A histidine on a loop of the target, a CheW-like domain-containing protein from a SAR324 cluster bacterium, was the landmark of this site. In the starting complex, a 91-residue helical minibinder touched it from three different helices.

Target sequence: MQNSNLVVSVDNNQQASSYQFVSFRVAGELFGVSILDVKEVTPMINITPVYHAPEEVLGYVNIRGEIHLVLDPRLILGLPAKKPDENSRIVIFKPTIAAPMGILVDHMEDVIEVRAHEVEQSGSIQGSSQGDNLNSQMISGICKLEKELLVVLNARNFLRKSSVS

Starting binder: SRRRRARRKVRRLIEFLREEGFAEELIERAEEIARLLGDPGTPRERIIEAIADQIRRAKSFEEWLAAFIALAAYYNNAPEEDIERIREAIR

Backbone model:
């Protein structure tokens, strides 16, 4: 299961043609990240602010002695701001994603399994601009579900705001 | 030791930055921290101040984030009082 960014790739057999996404809501929209990139999901816990942080950074949490940075996906994705509530969760990514970090989401949804051909790749050869780069680098694909779209995010790209650097 | 573990994590960050094509200046800032972590004669206060200076001087999301990741790597499993001193040092 290599390659962190999973959009397509490799496989292990006849069944390598499917993906599983941990899904969640932010501002009413449905997002997902590969289940292979998720370490755990925690309830809302105290996030400690950090001085000089960019606005996208809520702060850090200490989980069993390990400091994790918590990002606000609303600001990264350009969605309306909202205070967390008791349904909020922190999706913590695996430490192999480059850094111990996670994102604060409005609430979790079920794991979604789709076949690889059902995921329409995002980010074509054209269509790059700075604003688009920020959003398109976070979005690795889109999957049409029965009643809505699932927007697939690339967990590795939360470390950068712009990919043209 | 804590220093060696932190250096390994900062080295992984540097590898990631290179593979993803981040700016050389950003990579060099992370390399500075790795060098300090790799010198057993460097006082911890100098390591803390170097990281805090990078955080305070950061001009982009990526610069801030890379510096904070190095900080977090250094203070994993540290006593809470040490972590609080860092928050104040960054101020």
């Amino acid at each position: 299961m290599q390659n962190s960014n999973l959009v397509v790739s490799v496989d292990n057999n006849q069944q390598a043609s499917s993906y599983q996404f941990v899904s969640f809501r932010v501002a009413g929209e449905l997002f997902g990240v590969s289940i292979l990139d998720v370490k755990e999901v925690t309830p809302m816990i105290n996030i400690t602010p950090v001085y000089h942080a960019p606005e996208e950074v809520l702060g850090y949490v200490n989980i069993r002695g390990e400091i994790h940075l918590v990002l606000d996906p609303r600001l990264i994705l350009g969605l309306p701001a909202k205070k967390p509530d008791e349904n909020s969760r922190i999706v913590i990514f695996k430490p192999t994603i480059a850094a111990p970090m996670g994102i604060l989401v409005d609430h979790m949804e079920d794991v979604i399994e789709v076949r690889a051909h059902e995921v329409e790749q995002s980010g074509s050869i054209q269509g790059s601009s700075q604003g688009d780069n920020l959003n398109s680098q976070m979005i690795s694909g889109i999957c049409k579900l029965e009643k809505e779209l699932l927007v697939v995010l690339n967990a590795r790209n939360f470390l950068r705001k712009s990919s043209v650097s | 030791s804590r220093r060696r573990r932190a250096r390994r994590k900062v080295r992984r960050l540097i590898e990631f930055l290179r593979e993803e094509g981040f700016a050389e200046e950003l990579i060099e800032r992370a390399e500075e921290i790795a060098r300090l972590l790799g010198d057993p004669g460097t006082p911890r206060e100098r390591i803390i101040e170097a990281i805090a200076d990078q955080i305070r001087r950061a001009k982009s999301f990526e610069e801030w984030l890379a510096a904070f990741i190095a900080l977090a790597a250094y203070y994993n499993n540290a006593p809470e009082e040490d972590i609080e001193r860092i928050r104040e040092a960054i101020r």

All structures and shifts in binding described here came from computation, not experiment. That histidine, target His52, lay at one side of the site, and the binder's fourth helix supplied most of the starting contacts.

Round 1 tried Phe16Val/Glu62Trp/Ala72Val. In helix 1, binder Phe16 had rested on target Ala98, Arg156 and Leu159. In helix 4, Glu62 had touched target Arg160 and hydrogen-bonded to the Lys161 backbone, while Ala72 met target Ile67. Think of this set as a large downgrade to predicted binding. No reliable complex emerged, so contacts could not single out a cause, and the starting design stayed.

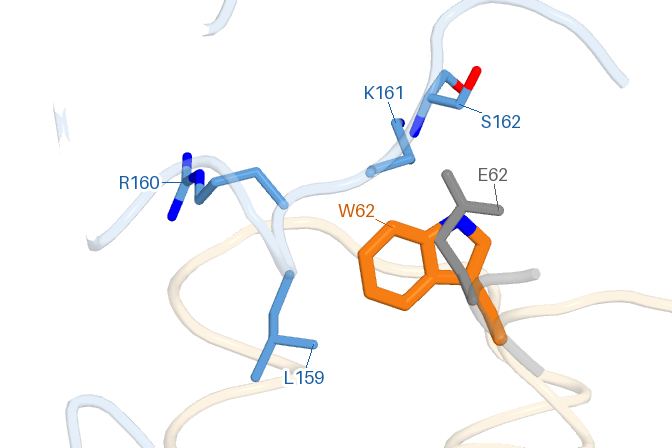
Glu62Trp, with the old side chain gray, the new one orange, and target Leu159, Arg160, Lys161 and Ser162 blue. Dashes in these pictures mark polar contacts in a single prediction; only those that persist from model to model count as bonds in the text.

Round 2 made Thr42Val/Ile69Phe. The binder's loop residue Thr42 had no lasting target contact, and its Ile69, in helix 4, touched only target Ala99. For this binder, predicted association was favored over the start, and both changes were carried forward. Phe69 reached target Leu69, Ala99 and Leu159, while Val42 remained uninvolved. The ring probably filled this hydrophobic patch more fully, though it was not tested alone.

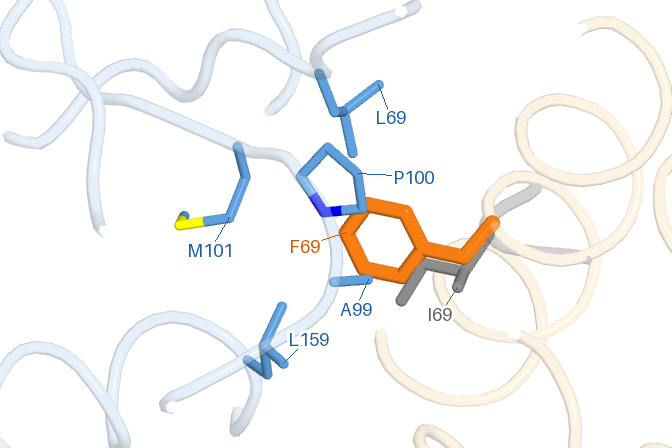
Ile69Phe beside target Leu69, Ala99 and Leu159.

Round 3 brought Phe22Ala/Trp64Tyr/Ile86Phe. Binder Phe22, in a loop, had leaned on target Arg160, and Ile86, in helix 5, on target Tyr60 and Ile67. Trp64, in helix 4, had touched target Val50, His52, Ala53, Pro54, Val57 and Leu69 and bonded to the His52 backbone. The variant's modelled binding fell far short of the best design so far. Tyr64 lost target His52 and Leu69, Ala22 hardly reached its partner, and Phe86 kept both of its own. Tyrosine likely could not match the indole's breadth and hydrogen-bond geometry.

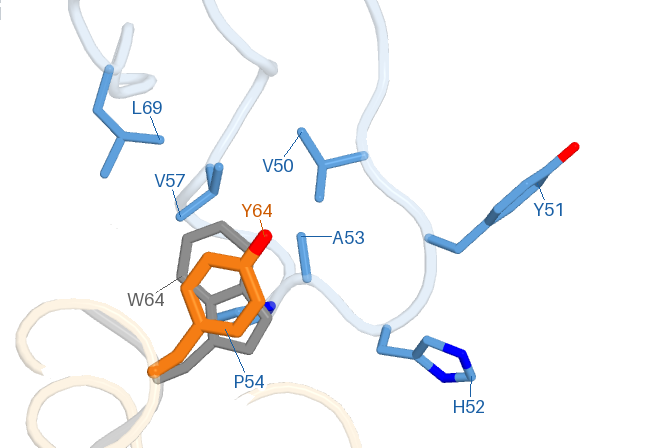
Trp64Tyr with target Val50 through Pro54, Val57 and Leu69.

Round 4 tested Arg56Ser/Ile83Asn/Arg87Tyr. Binder Arg56, in helix 3, had lain against target His52. In helix 5, Ile83 had touched target Asn62 and Ile67, and Arg87 target Thr48, Pro49 and Tyr51. Count this as a large downgrade in computed binding. Ser56 only grazed the histidine, Asn83 had no steady partner, and Tyr87 moved to target Tyr60, giving up a hydrogen bond to the Pro49 backbone. Several losses may have added up.

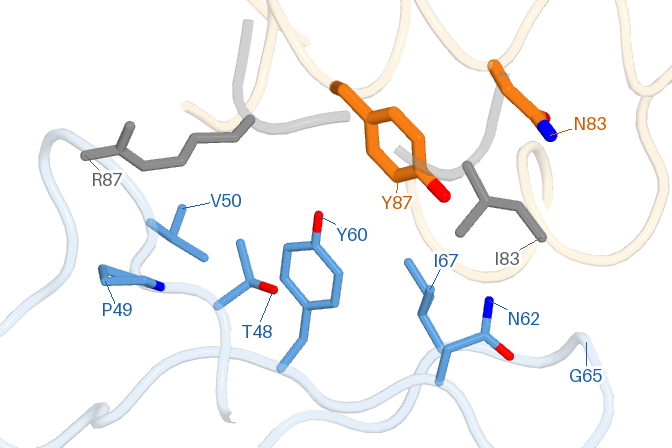
Arg87Tyr and Ile83Asn near target Pro49, Tyr60, Asn62 and Ile67.

Round 5 introduced Ala70Pro/Ala73Leu/Ile83Lys. Neither helix 4 alanine had steadily touched the target, while Ile83 sat on target Asn62 and Ile67. Predicted association was favored over the best design so far, and all three changes were kept. Leu73 reached target Pro100, Lys83 hydrogen-bonded to the target Gly65 backbone, and Pro70 made no lasting contact. The added packing and hydrogen bond perhaps outweighed contacts that other binder residues lost with target Gly65 and Ile67.

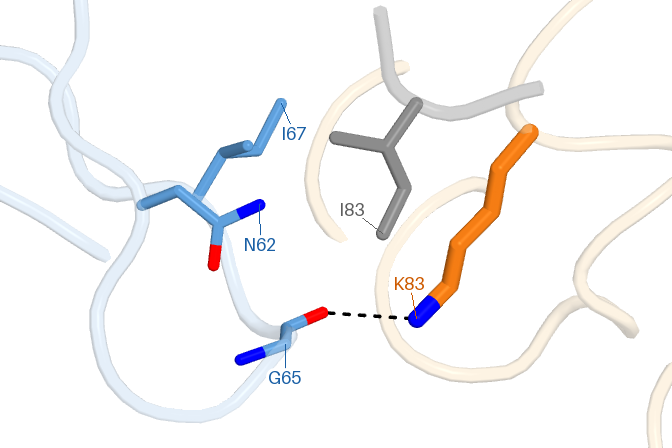
Ile83Lys with target Asn62, Gly65 and Ile67.

Round 6 paired Glu62Trp/Ile90Gln. Binder Glu62 had bonded to the target Lys161 backbone, and Ile90, in helix 5, had touched target Val50 and shared a backbone hydrogen bond with Tyr51. This variant's predicted binding badly underperformed the best design so far. It had no dependable placement. Glu62Trp was a suspect, being shared with round 1, but it had company both times.

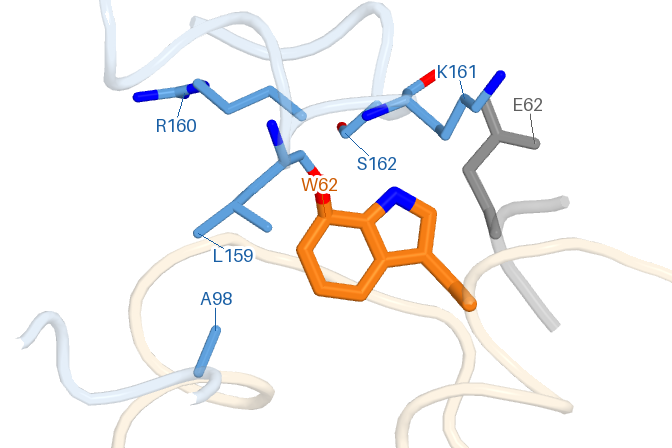
Glu62Trp near target Ala98 and Leu159 through Ser162.

Round 7 tried Phe61Ile/Leu73Tyr/Arg91Trp. Binder Phe61, in helix 4, had spanned target Pro54, Glu56, Leu71 and Leu159 through Lys161. Leu73 had touched target Pro100, and the terminal Arg91 had brushed target Tyr51. Think of the trio as a steep downgrade to expected binding. Ile61 retained only target Pro54 and Glu56. Tyr73 and Trp91 gained hydrogen bonds to the target backbone, but these apparently could not make up for the ring's lost reach.

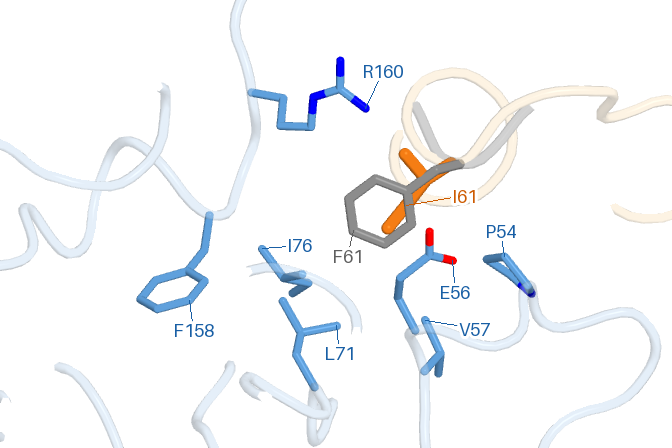
Phe61Ile among target Pro54, Glu56, Leu71 and Arg160.

Round 8 made Glu20Val/Tyr75Trp. Binder Glu20, in helix 1, had a salt bridge to target Arg156 and a backbone hydrogen bond to Arg160. Tyr75, in helix 4, lay on target Ile67. Modelled association was on par with the best design so far, so the pair was not kept. Val20 lost the bridge but preserved the backbone bond, and Trp75 added target Tyr60. Either the bridge mattered little or gains elsewhere offset it.

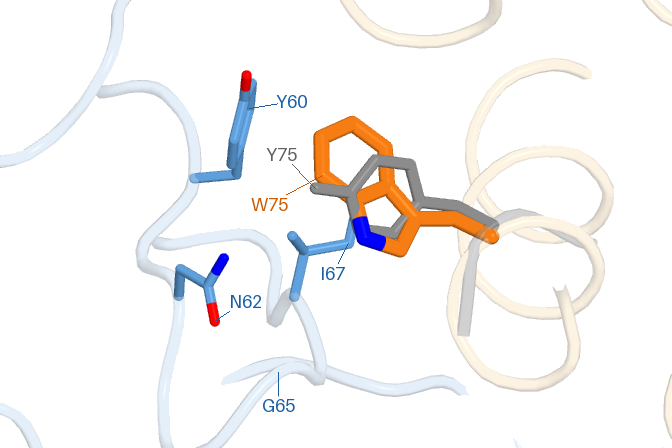
Tyr75Trp beside target Tyr60, Asn62, Gly65 and Ile67.

Round 9 tested Phe69Leu/Leu73Pro. Binder Phe69 by now touched target Leu69, Ala99, Pro100, Met101 and Leu159, and Leu73 also met target Pro100. The variant's computed binding greatly underperformed the best design so far. The new leucine reached only target Ala99, and Pro73 had no steady contact. The patch was probably underfilled, and proline may also have strained the helix.

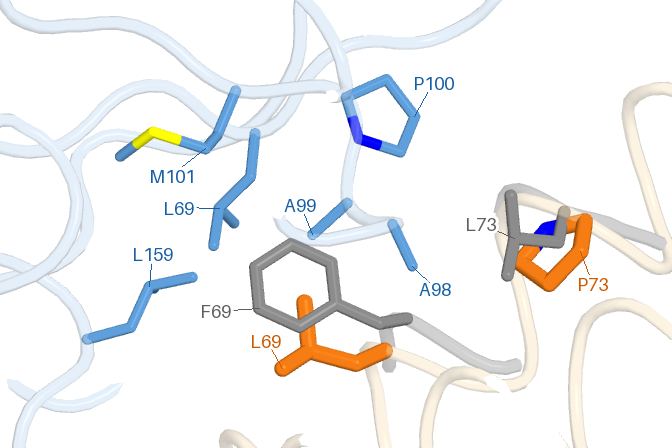
Phe69Leu and Leu73Pro with target Leu69, Ala99, Pro100 and Leu159.

Round 10 combined Phe22Gln/Glu62Pro/Lys83Ile. Binder Phe22 had rested on target Leu159 and Arg160, while Glu62 and Lys83 bonded to the target backbone at Lys161 and Gly65, respectively. Read this as a large downgrade to predicted binding. The binder could not be placed with confidence. Removing an aromatic contact and two hydrogen-bonding side chains together may have been too much.

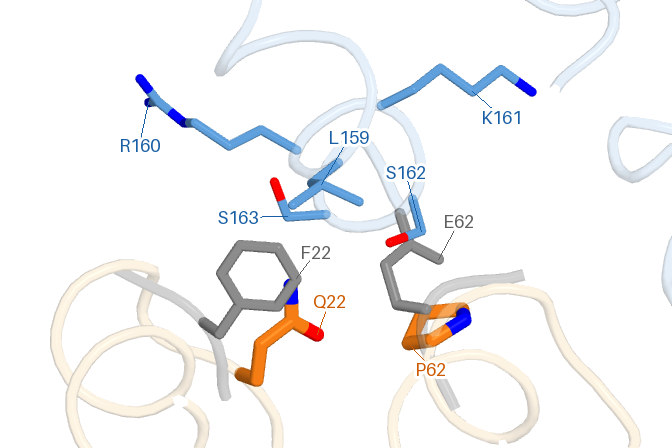
Glu62Pro and Phe22Gln near target Leu159 through Ser163.

Round 11 made Arg87Glu/Arg91Lys, at binder arginines that only skimmed target Tyr60 and Tyr51, respectively. Expected association was level with the best design so far, which stayed in place. The replacements were just as loosely engaged, suggesting that this edge could tolerate even a charge reversal.

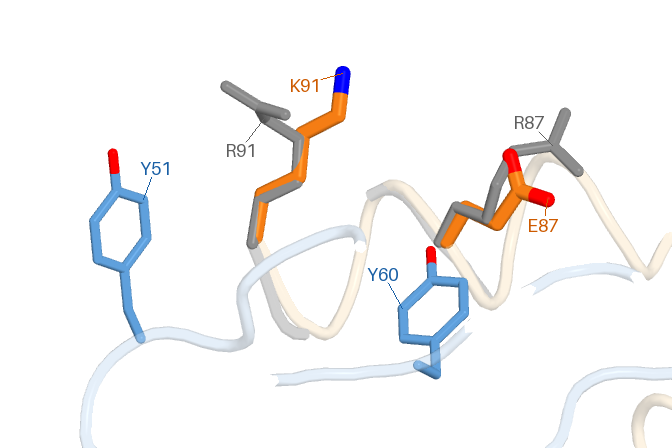
Arg91Lys and Arg87Glu with target Tyr51 and Tyr60.

Round 12 tried Phe69Met/Ala72Leu. Binder Phe69 had occupied the patch around target Ala99, and Ala72 had touched target Ile67. The variant's predicted binding underperformed the best design so far. Met69 held only target Ala99, although Leu72 picked up target Leu69. A flexible chain seemed a poor substitute for a broad ring, even with a larger neighbor.

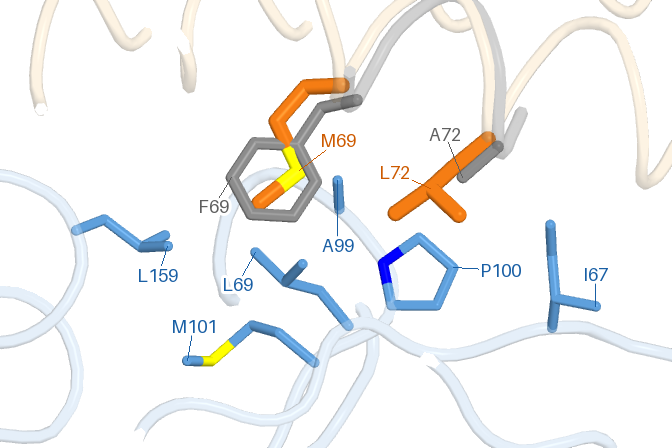
Phe69Met and Ala72Leu beside target Ile67, Leu69, Ala99 and Leu159.

Round 13 brought Ile55Tyr/Phe61Trp/Leu65Ile. Binder Ile55, in helix 3, had grazed target Tyr51 and His52. In helix 4, Phe61 had bridged from target Pro54 to Lys161, and Leu65 had met target Leu159. Think of these changes as a downgrade to modelled binding. Tyr55 gained target Val50 through His52 and a hydrogen bond. Trp61 bonded to the target Arg160 backbone but left Leu159, which Ile65 scarcely reached. Looser packing around that target leucine plausibly outweighed the gains.

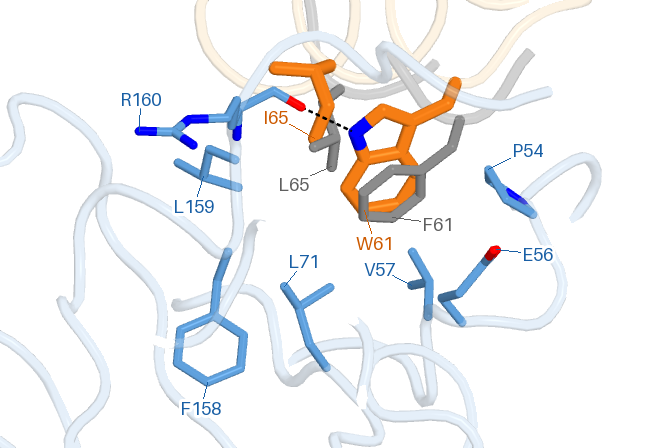
Phe61Trp and Leu65Ile with target Pro54, Leu71, Leu159 and Arg160.

Round 14 tested Glu20Arg/Ile55Val. Binder Glu20 had engaged target Arg156 and Arg160, while Ile55 lightly touched target Tyr51 and His52. For this binder, computed association matched the best design so far, and neither change was adopted. Arg20 hydrogen-bonded to target Asn157 and lay against Arg160, and Val55 had no steady partner. As in round 8, the salt bridge appeared replaceable.

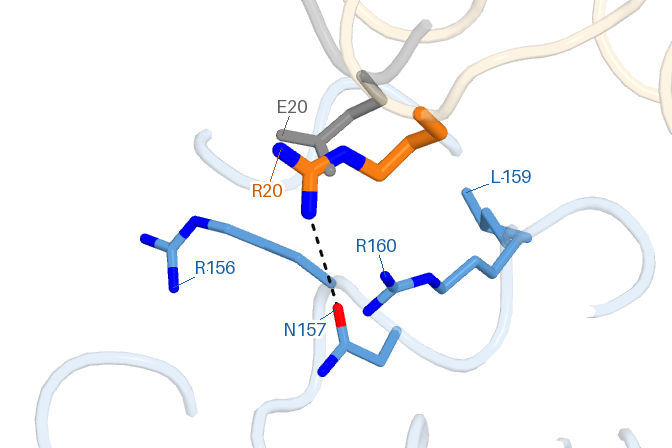
Glu20Arg near target Arg156, Asn157, Leu159 and Arg160.

Round 15 introduced Phe61Asp/Glu62Met/Ala72Gly. Binder Phe61 had lain among target Pro54, Leu71 and Leu159, Glu62 had bonded to target Lys161, and Ala72 had met target Ile67. Predicted binding trailed the best design so far by a wide margin. Asp61 formed a salt bridge with target Lys161 but sat near the like-charged Glu56, while Met62 and Gly72 made only glancing contacts. Lost hydrophobic packing and repulsion probably both contributed.

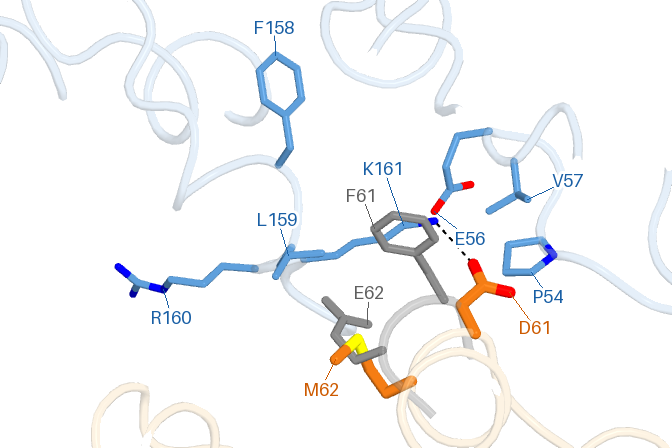
Phe61Asp and Glu62Met among target Pro54, Glu56, Leu159 and Lys161.

Round 16 paired Phe69Tyr/Ala72Gly, altering the binder ring beside target Leu69 and Met101 and the methyl group on target Ile67. Consider it a large downgrade to computed binding. No trustworthy complex was available to explain why. A hydroxyl might have suited the nonpolar patch poorly, or glycine might have loosened helix 4.

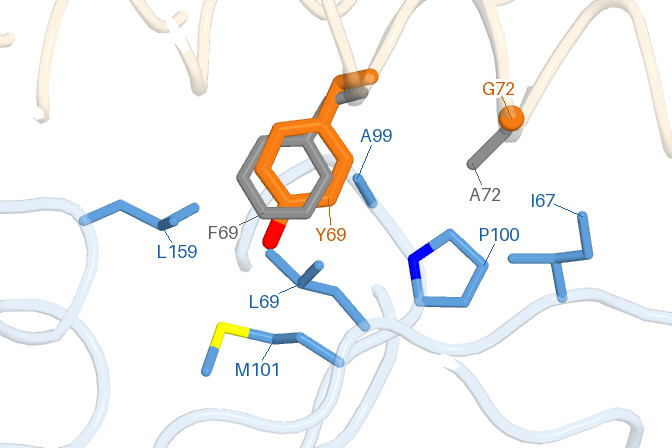
Phe69Tyr and Ala72Gly with target Ile67, Leu69, Met101 and Leu159.

Round 17 made Phe22Tyr/Asn76Asp. Binder Phe22 had touched target Leu159 and Arg160, and Asn76, in helix 4, had rested on target Glu66 while bonding to the Ile67 backbone. Predicted association was disfavored relative to the best design so far. Asp76 kept that bond but put a negative charge beside target Glu66, a likely cost. Tyr22 traded packing against target Leu159 for a hydrogen bond to its backbone, which may also have mattered.

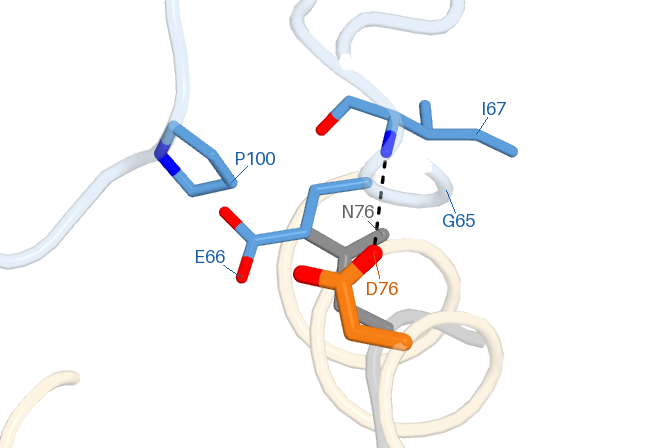
Asn76Asp beside target Gly65, Glu66, Ile67 and Pro100.

Round 18 tried Trp64Arg/Phe69Leu/Ile90Lys. Binder Trp64 had covered the target's His52 loop, Phe69 the patch around target Ala99, and Ile90 target Val50. The variant's modelled binding fell far below the best design so far. No convincing arrangement was found, perhaps because two hydrophobic contacts became charged while a third shrank.

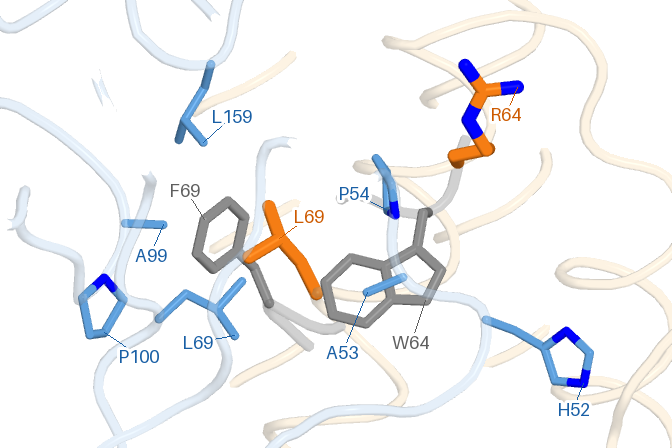
Trp64Arg and Phe69Leu near target His52, Pro54, Leu69 and Ala99.

The overall best was the round 5 design, carrying Thr42Val/Ile69Phe/Ala70Pro/Ala73Leu/Ile83Lys. Its predicted binding was far better than the start's, and its interface was modelled with confidence.

Final binder: SRRRRARRKVRRLIEFLREEGFAEELIERAEEIARLLGDPGVPRERIIEAIADQIRRAKSFEEWLAAFFPLALYYNNAPEEDKERIREAIR

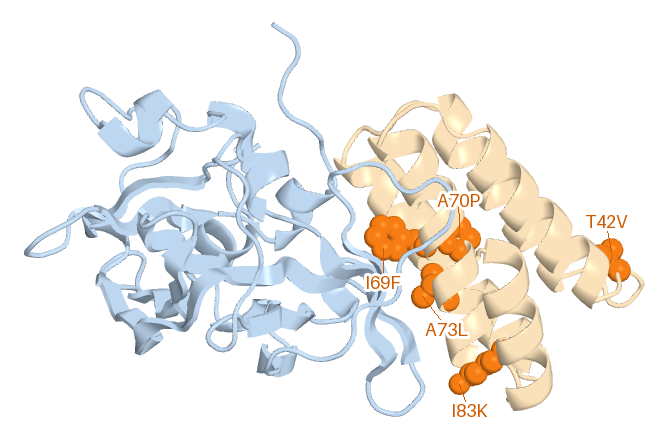
The final complex, with the target pale blue, the binder pale orange and side chains that differ from the start as orange spheres.

Because changes always came in groups, the preferences at single positions remain inferences. The predictions favored a hydrophobic face on binder helix 4, with Phe61 bridging target Pro54 and Leu159, Trp64 covering and hydrogen-bonding to the target's His52 loop, and Phe69 filling the patch around target Leu69 and Ala99. Nonpolar support came from binder Phe16, Phe22, Leu65, Phe68, Ala72, Leu73 and Ile90. Around that face, the favored design used polar Glu62, Asn76 and Lys83 to bond to the target backbone, while binder positions 20, 75, 87 and 91 tolerated some variation.

The things to avoid, according to the predictions, were aliphatic residues or tyrosine at binder position 69, swapping out Phe61 or Trp64 even for another aromatic, giving up Glu62, and placing negative charge beside target Glu56 or Glu66. New contacts at the rim did not rescue predicted binding when the central rings lost their packing.